The starting design was a nanobody (VHH) that lay, in the model, across a largely helical face of an SCP2 domain-containing protein from unclassified Nitrospirota. All structures were computed, and every statement about binding rests on a predicted score for the interface, not on measurement. Residues are numbered sequentially along each chain.

Target sequence: MRIAPGSIHNLIFRFILNKTINKNQEVCKRLKEIKGKAFLLEADDIKRSYCFYVDDGSVKVDFDRKRRPDVIMQGDFDTFLRLFLHKEDADSLFFSRRLVIKGDIKTSVFFKNLLEHL

Starting nanobody: EVQLVESGGGLVQPGGSLRLSCAASGRTDGILLLGWFRQAPGKGRELVASISTPDDNTYYPDSVEGRFTISRDNAKRMVYLQMNSLRAEDTAVYYCAALAVLPDGDQETYWGQGTQVTVSS

Structure prediction before any mutation:
Amino acid sequence: MRIAPGSIHNLIFRFILNKTINKNQEVCKRLKEIKGKAFLLEADDIKRSYCFYVDDGSVKVDFDRKRRPDVIMQGDFDTFLRLFLHKEDADSLFFSRRLVIKGDIKTSVFFKNLLEHL
Amino acid sequence: EVQLVESGGGLVQPGGSLRLSCAASGRTDGILLLGWFRQAPGKGRELVASISTPDDNTYYPDSVEGRFTISRDNAKRMVYLQMNSLRAEDTAVYYCAALAVLPDGDQETYWGQGTQVTVSS
């Protein structure tokens, strides 16, 4: 597999997911409830997006962008970083509209609550 | 559009309790999150409690966990914040907030005008 400059962002994203979501055993148990769901994170300020999907009890980066997202999250890159590093709770970001989630209601609520457990 | 009106603020001694109320009116059927924020003098506005709909999942930051409880009465369109074991650092203006999904799929946040809570000997 060839790694282009844009692909380095996905490798860093994979590292972040592994150190945050995939490391958390309680979150991984809850991930089984949404196996197969795909997520698109749009970092508007840097004009980049990141895709991941839920495997059996973990999340994996979708390098090939083959999956239609069930949930789309929109915000600035710093907003996503603060969220994943547990520097700011998801509800504060939603109320301030620094983080917007689109998708079906059940999946969106589940993902929001998952983010609050990081 | 959602209108929010807070009430129940006042002066209370340290260790005391206070219950805030927030009446919601207007187009409330699209609300996803309800919450209470506070803003102390010279500080930013911070979330102190939230409740998601319809599952009633709650969240509290460490600073108020175990002392504050958010609840709602959907039939009366009310949101409550029970504040126990109050401390001087809880002194702030408290704001009710609602995050709603509009018919076109956009999201909006609505804020009340705030109610003052003062914890002083």

The target's helical Phe95 was enclosed by Leu33 of CDR1, framework residues Phe37 and Leu47, and Ala97, Leu99 and Thr109 of CDR3. Nearby, the binder's Leu32 rested on target Ile105. In CDR2, Ser50, Asp55 and Asn57 hydrogen-bonded to target Asp91, Asn113 and Glu116, respectively, and Tyr59 lay against Asp89. In CDR3, Gln107 hydrogen-bonded to target Arg97 and the Ile101 backbone, while Glu108 formed a salt bridge with Arg97. Each step was made on, and compared with, the template, meaning the best design up to that point.

The first step combined S52D, N57D and L102E and was strongly disfavored by the calculation. No reliable binding pose emerged. In the template, Ser52 had grazed target Lys112 and Asn113, Asn57 had contacted Asn113 and Glu116, and Leu102 had no stable partner. Added negative charge near Glu116 may have contributed, but the effects of the changes could not be separated.

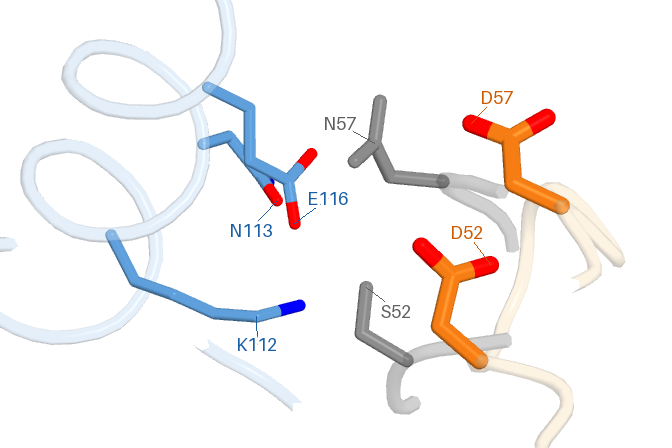
S52D and N57D near target Lys112, Asn113 and Glu116, with old side chains in gray, new ones in orange and target residues in blue. Here and below, any dashes link polar atoms that lie close in one sampled model; the text counts only contacts that most of the models share.

Q107T in CDR3 ranked level with the template and was not kept. Threonine retained the hydrogen bond from its own backbone to target Arg97 and the one to the Ile101 backbone, and added another to Arg97. The shorter polar side chain thus seemed an adequate substitute here.

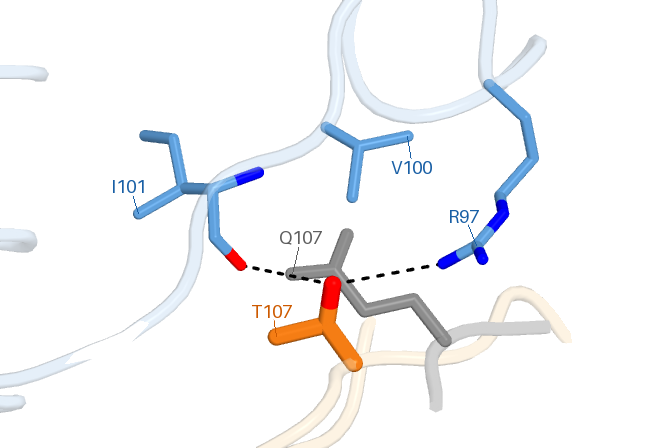
Q107T beside target Arg97, Val100 and Ile101.

G35N, S50F and A98T together scored far below the template, and the binder could not be placed with confidence. Gly35 and Ala98 had sat at the edge of target Phe95, while Ser50 had hydrogen-bonded to Asp91. Every side chain grew, and phenylalanine cannot replace a hydroxyl, so crowding and the lost bond were both plausible causes.

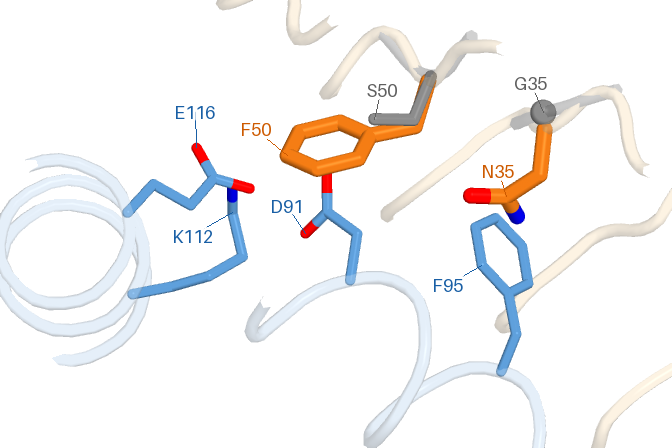
S50F and G35N laid onto the earlier pose, with target Asp91, Phe95, Lys112 and Glu116.

L99F made no appreciable difference to the ranking. The new ring packed against target Phe94 and Phe95, as leucine had, while binder Leu33 lost contact with Asp91 and Asp55 lost its bond to Asn113. Extra hydrophobic bulk was accommodated without evident benefit, and leucine stayed.

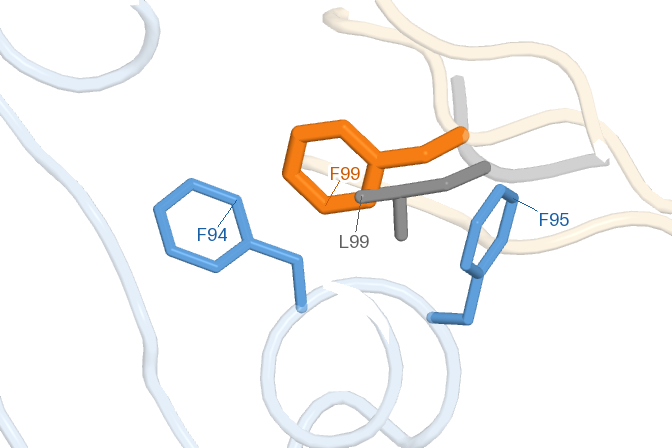
L99F next to target Phe94 and Phe95.

G35Q alone was computed to be highly unfavorable and left no dependable pose. Glycine had made only glancing contact with target Phe95, but its lack of a side chain probably left room for that ring. Crowding by a polar amide would fit both this result and the earlier one involving Asn35.

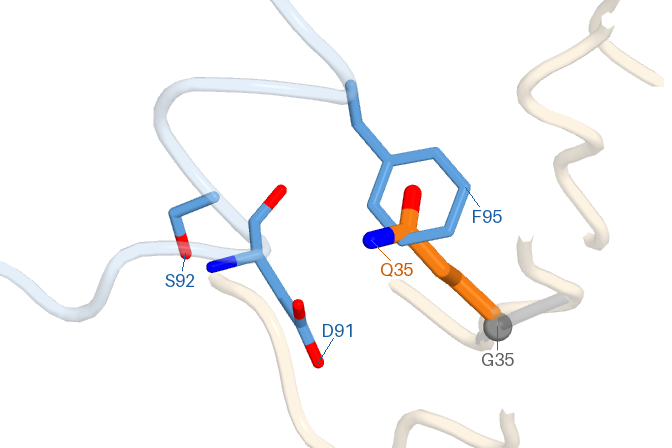
G35Q superimposed on the earlier pose, near target Asp91, Ser92 and Phe95.

The next step, L34G with Y59M and A97L, ranked far worse, again with an uncertain pose. Leu34 had scarcely reached target Phe95, whereas Ala97 had packed on it and Tyr59 on Asp89. Leucine at 97 may have crowded Phe95, or glycine at 34 may have loosened the nanobody's own fold.

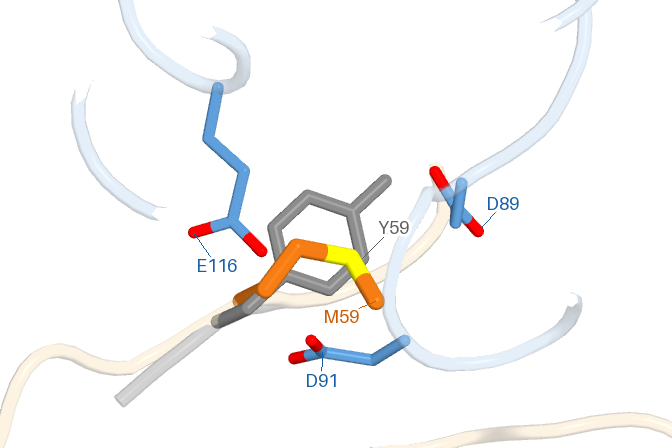
Y59M with target Asp89, Asp91 and Glu116.

Combining S50A, Y59P and L99Q was predicted to weaken binding greatly, and the model settled on no clear arrangement. The changes removed the hydroxyl that bonded to target Asp91, replaced the ring on Asp89 with a backbone-constraining proline, and made the partner of Phe94 and Phe95 polar. Any of these could have been costly.

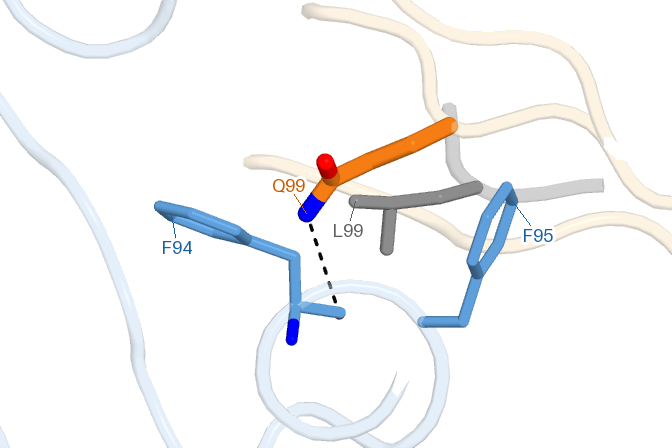
L99Q beside target Phe94 and Phe95.

L32F in CDR1 was favored by the calculation and became the template. Leucine had packed only on target Ile105, whereas phenylalanine also reached Ile101 in the strand and Val109 in the helix. The broader ring appeared to cover a hydrophobic patch that leucine had left partly open.

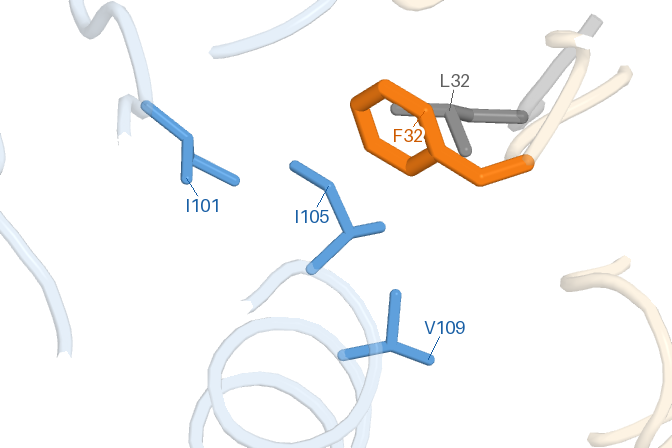
L32F against target Ile101, Ile105 and Val109.

S52D, now made alone, scored about the same as the Phe32 template and was set aside. Serine had only brushed the target helix, while aspartate packed on Val109 and hydrogen-bonded to Asn113. Binder Asp55 lost its own bond to Asn113, suggesting an exchange of partners with little net gain.

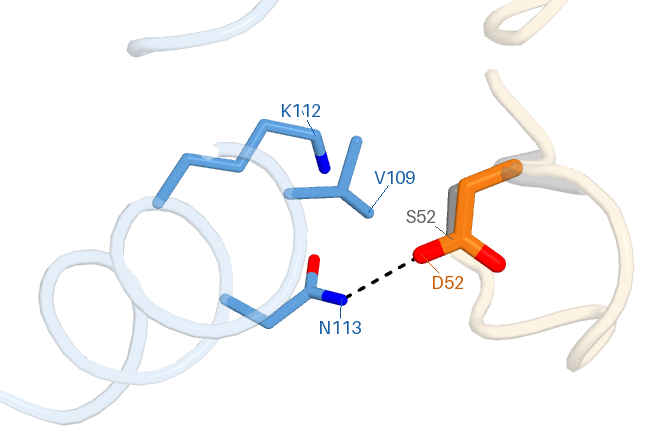
S52D near target Val109, Lys112 and Asn113.

The ranking was essentially unmoved by G105Y, which was not retained. Neither glycine nor tyrosine at this CDR3 position made lasting contact with the target, so the added ring apparently had nothing to pack against.

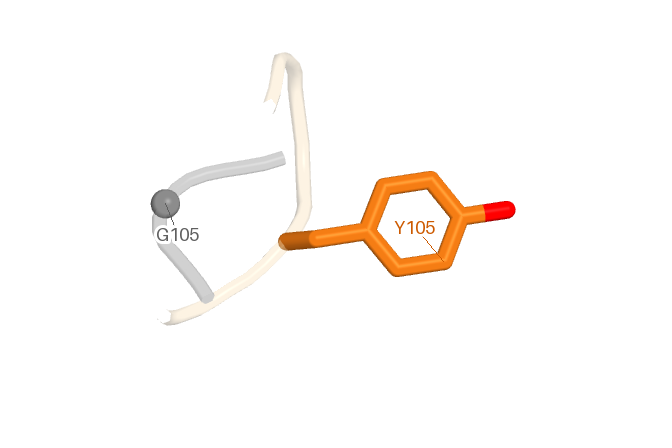
G105Y, with no target residue close enough to be drawn.

L33H, Y59F and A97F jointly ranked far worse and yielded no trustworthy pose. Leu33 had packed on target Asp91 and Phe95, Tyr59 on Asp89 and Glu116, and Ala97 on Phe95. As in the step containing A97L, a large residue at 97 may have taken the space Phe95 needed, although the polar histidine or the missing tyrosine hydroxyl could also have mattered.

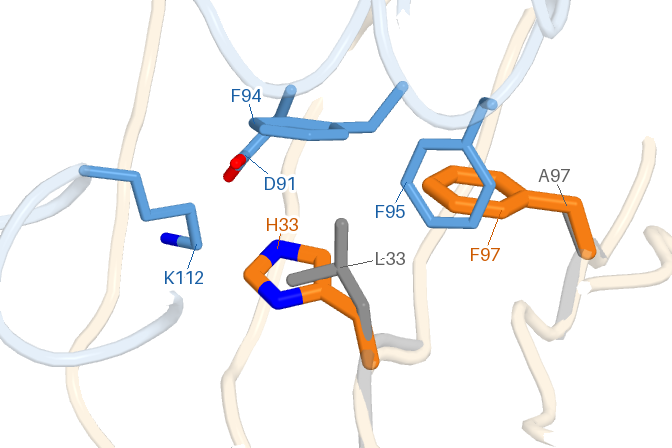
L33H and A97F laid onto the earlier pose, among target Asp91, Phe94, Phe95 and Lys112.

T109L was computed to be neutral, and threonine stayed. Leucine kept the packing on target Phe95 but could not hydrogen-bond to its backbone. The binder's Glu108 also lost its salt bridge, while Asn57 and Tyr59 gained bonds to target Asn113 and Asp89. The threonine hydroxyl therefore seemed dispensable.

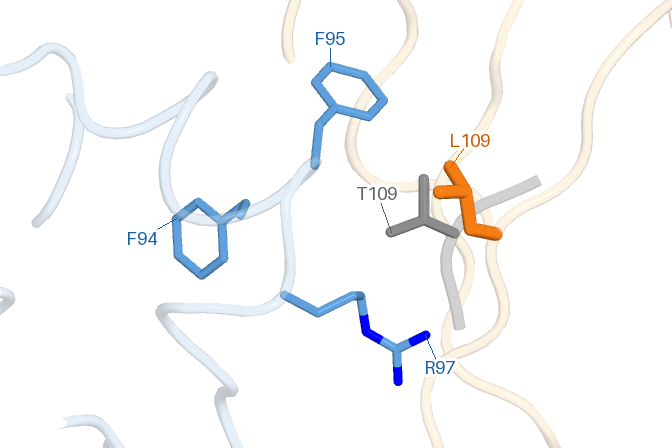
T109L with target Phe94, Phe95 and Arg97.

N57D, D106E and T109P together scored on a par with the template and were not adopted. Asp57 added a hydrogen bond to target Asn113, the longer Glu106 reached Lys102 in a salt bridge, and Pro109 packed on Phe95 and Arg97. Bonds from binder position 109 to the Phe95 backbone and from Asp55 to Asn113 were lost. Since both Asp52 and Asp57 had now been tolerated, the first step's result may have reflected their pairing, L102E or the earlier template.

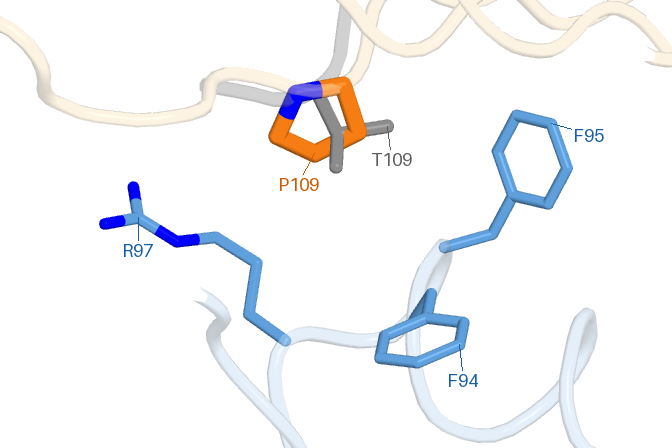
T109P beside target Phe94, Phe95 and Arg97.

Y59R in CDR2 ranked neither better nor worse, so tyrosine remained. It had packed on target Asp89 and Glu116, whereas arginine formed salt bridges with both and with Asp91. The contacts did not explain the lack of gain, though pairing exposed charges often barely repays the cost of displacing water.

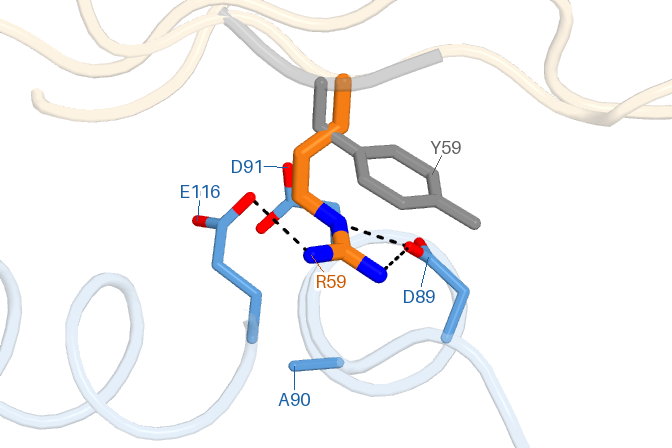
Y59R among target Asp89, Ala90, Asp91 and Glu116.

The step combining L34I, N57T and L99V was predicted to strengthen binding greatly, and all of its changes entered the template. Their direct contacts hardly altered: Ile34 still skimmed target Phe95, Thr57 packed on Asn113, and Val99 on Phe94 and Phe95. However, binder Phe32 and Leu33 now both reached Phe94, and Tyr59 hydrogen-bonded to Asp89. The compact, beta-branched side chains may have let the loops settle more closely, but no single change could be credited.

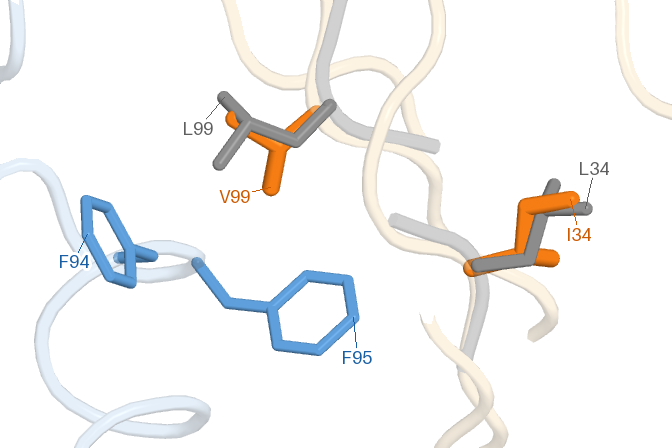
L99V and L34I near target Phe94 and Phe95.

L33Q, Q107T and T109P in combination scored far below this template. Gln33 hydrogen-bonded to target Asp91 but lost Phe94, and binder Phe32 lost both Phe94 and Ile101. Thr107 gave up contacts with target Leu99 and Val100, and Pro109 lacked the bond to the Phe95 backbone. Because Thr107 and Pro109 had been tolerated on earlier templates, a polar residue at 33 was the likeliest cause, though an unproven one.

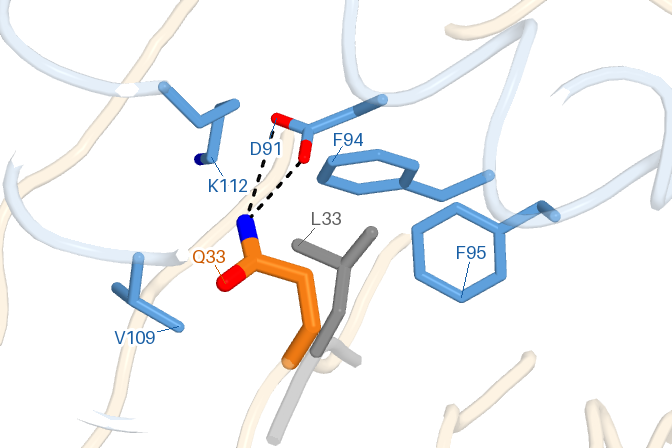
L33Q with target Asp91, Phe94, Phe95, Val109 and Lys112.

The calculation disfavored F32Y. Tyrosine packed on the same target residues as phenylalanine, namely Phe94, Ile101, Ile105 and Val109, but binder Leu33 and Val99 lost contact with Phe94. The hydroxyl found no hydrogen-bond partner on the target and may have disturbed the hydrophobic cluster.

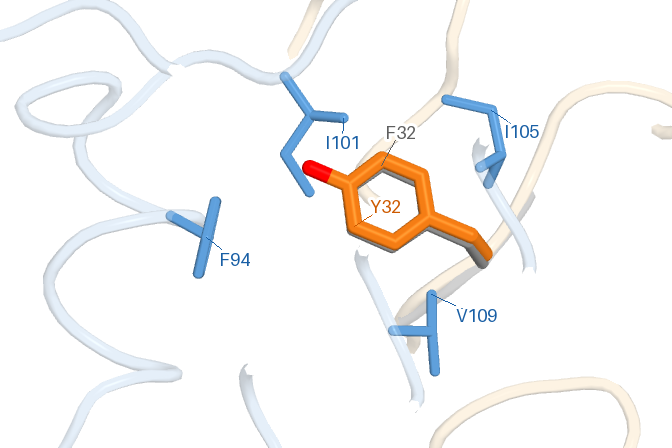
F32Y against target Phe94, Ile101, Ile105 and Val109.

I34L with Q107T and E108S was computed to be strongly unfavorable. Leu34, like isoleucine, remained marginal to target Phe95. Thr107 kept its bond to the Ile101 backbone but lost those to target Arg97 and Leu99, and Ser108 could not replace the salt bridge to Arg97. Binder Phe32 also lost Phe94. A looser hold on the Arg97 loop may have contributed, as may the reversal at position 34.

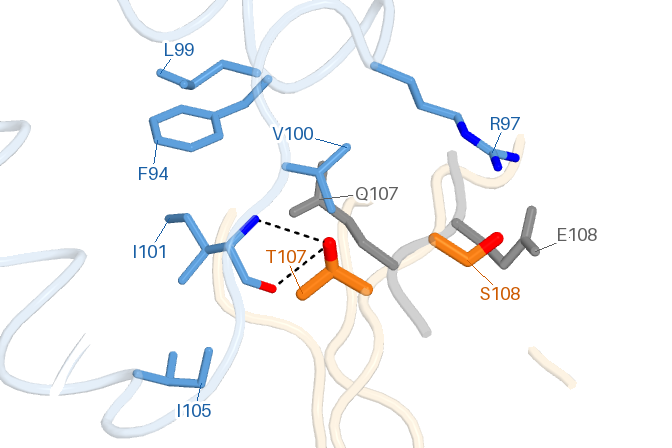
Q107T and E108S near target Phe94, Arg97, Leu99, Val100, Ile101 and Ile105.

S52K ranked far worse than the template. Serine had hydrogen-bonded to target Asn113, whereas lysine formed salt bridges with Asp91 and Glu116 but came close to the like charge of Lys112. Binder Phe32 lost Ile105, and Leu33 lost Phe94. Given that the short, acidic aspartate had been tolerated, repulsion and the disturbed packing probably outweighed the new ion pairs.

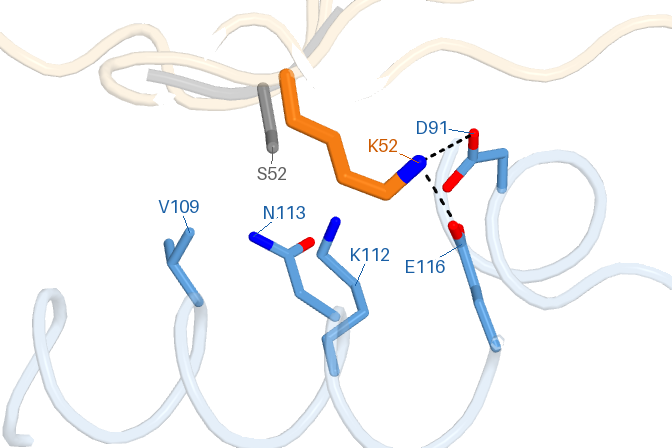
S52K among target Asp91, Val109, Lys112, Asn113 and Glu116.

The best design overall carried L32F, L34I, N57T and L99V. It ranked far better than the starting nanobody, and its interface was predicted with confidence.

Final nanobody: EVQLVESGGGLVQPGGSLRLSCAASGRTDGIFLIGWFRQAPGKGRELVASISTPDDTTYYPDSVEGRFTISRDNAKRMVYLQMNSLRAEDTAVYYCAAVAVLPDGDQETYWGQGTQVTVSS

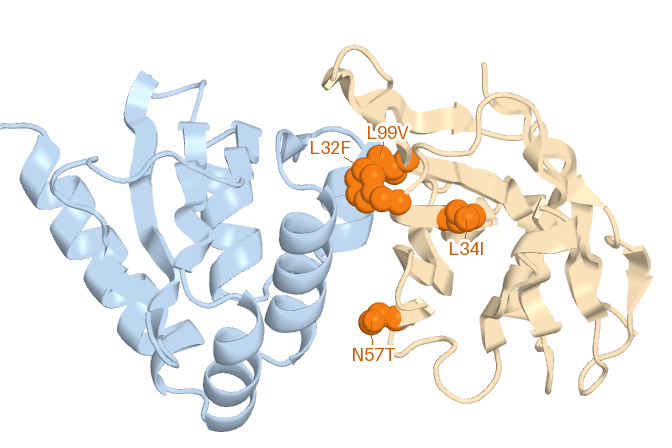
The whole final complex, with the target in pale blue, the binder in pale orange and side chains that differ from the start as orange spheres.

Overall, the predictions favored close hydrophobic packing around target Phe94 and Phe95 and across Ile101, Ile105 and Val109. The clearest preference was for phenylalanine at binder position 32, over both leucine and tyrosine. Leu33, Phe37, Leu47 and Val99 supplied the surrounding nonpolar surface, with the small Gly35 and Ala97 apparently leaving room for Phe95. Ile34, Thr57 and Val99 were favored as a set.

Around this core, the favored design used short polar residues at 50, 52, 55 and 57 against target Asp91 and Asn113, Tyr59 against Asp89, and Gln107 and Glu108 along the Arg97 loop and adjoining strand. Binder positions 105 and 109 tolerated the replacements tried, and extra salt bridges brought no predicted gain. The calculations argued against a polar side chain at 35, an added hydroxyl at 32 and lysine at 52. Less directly, since these changes came only in groups, they also argued against bulk at 97, polar residues at 33 or 99, and loss of the Ser50 hydroxyl or the Glu108 charge.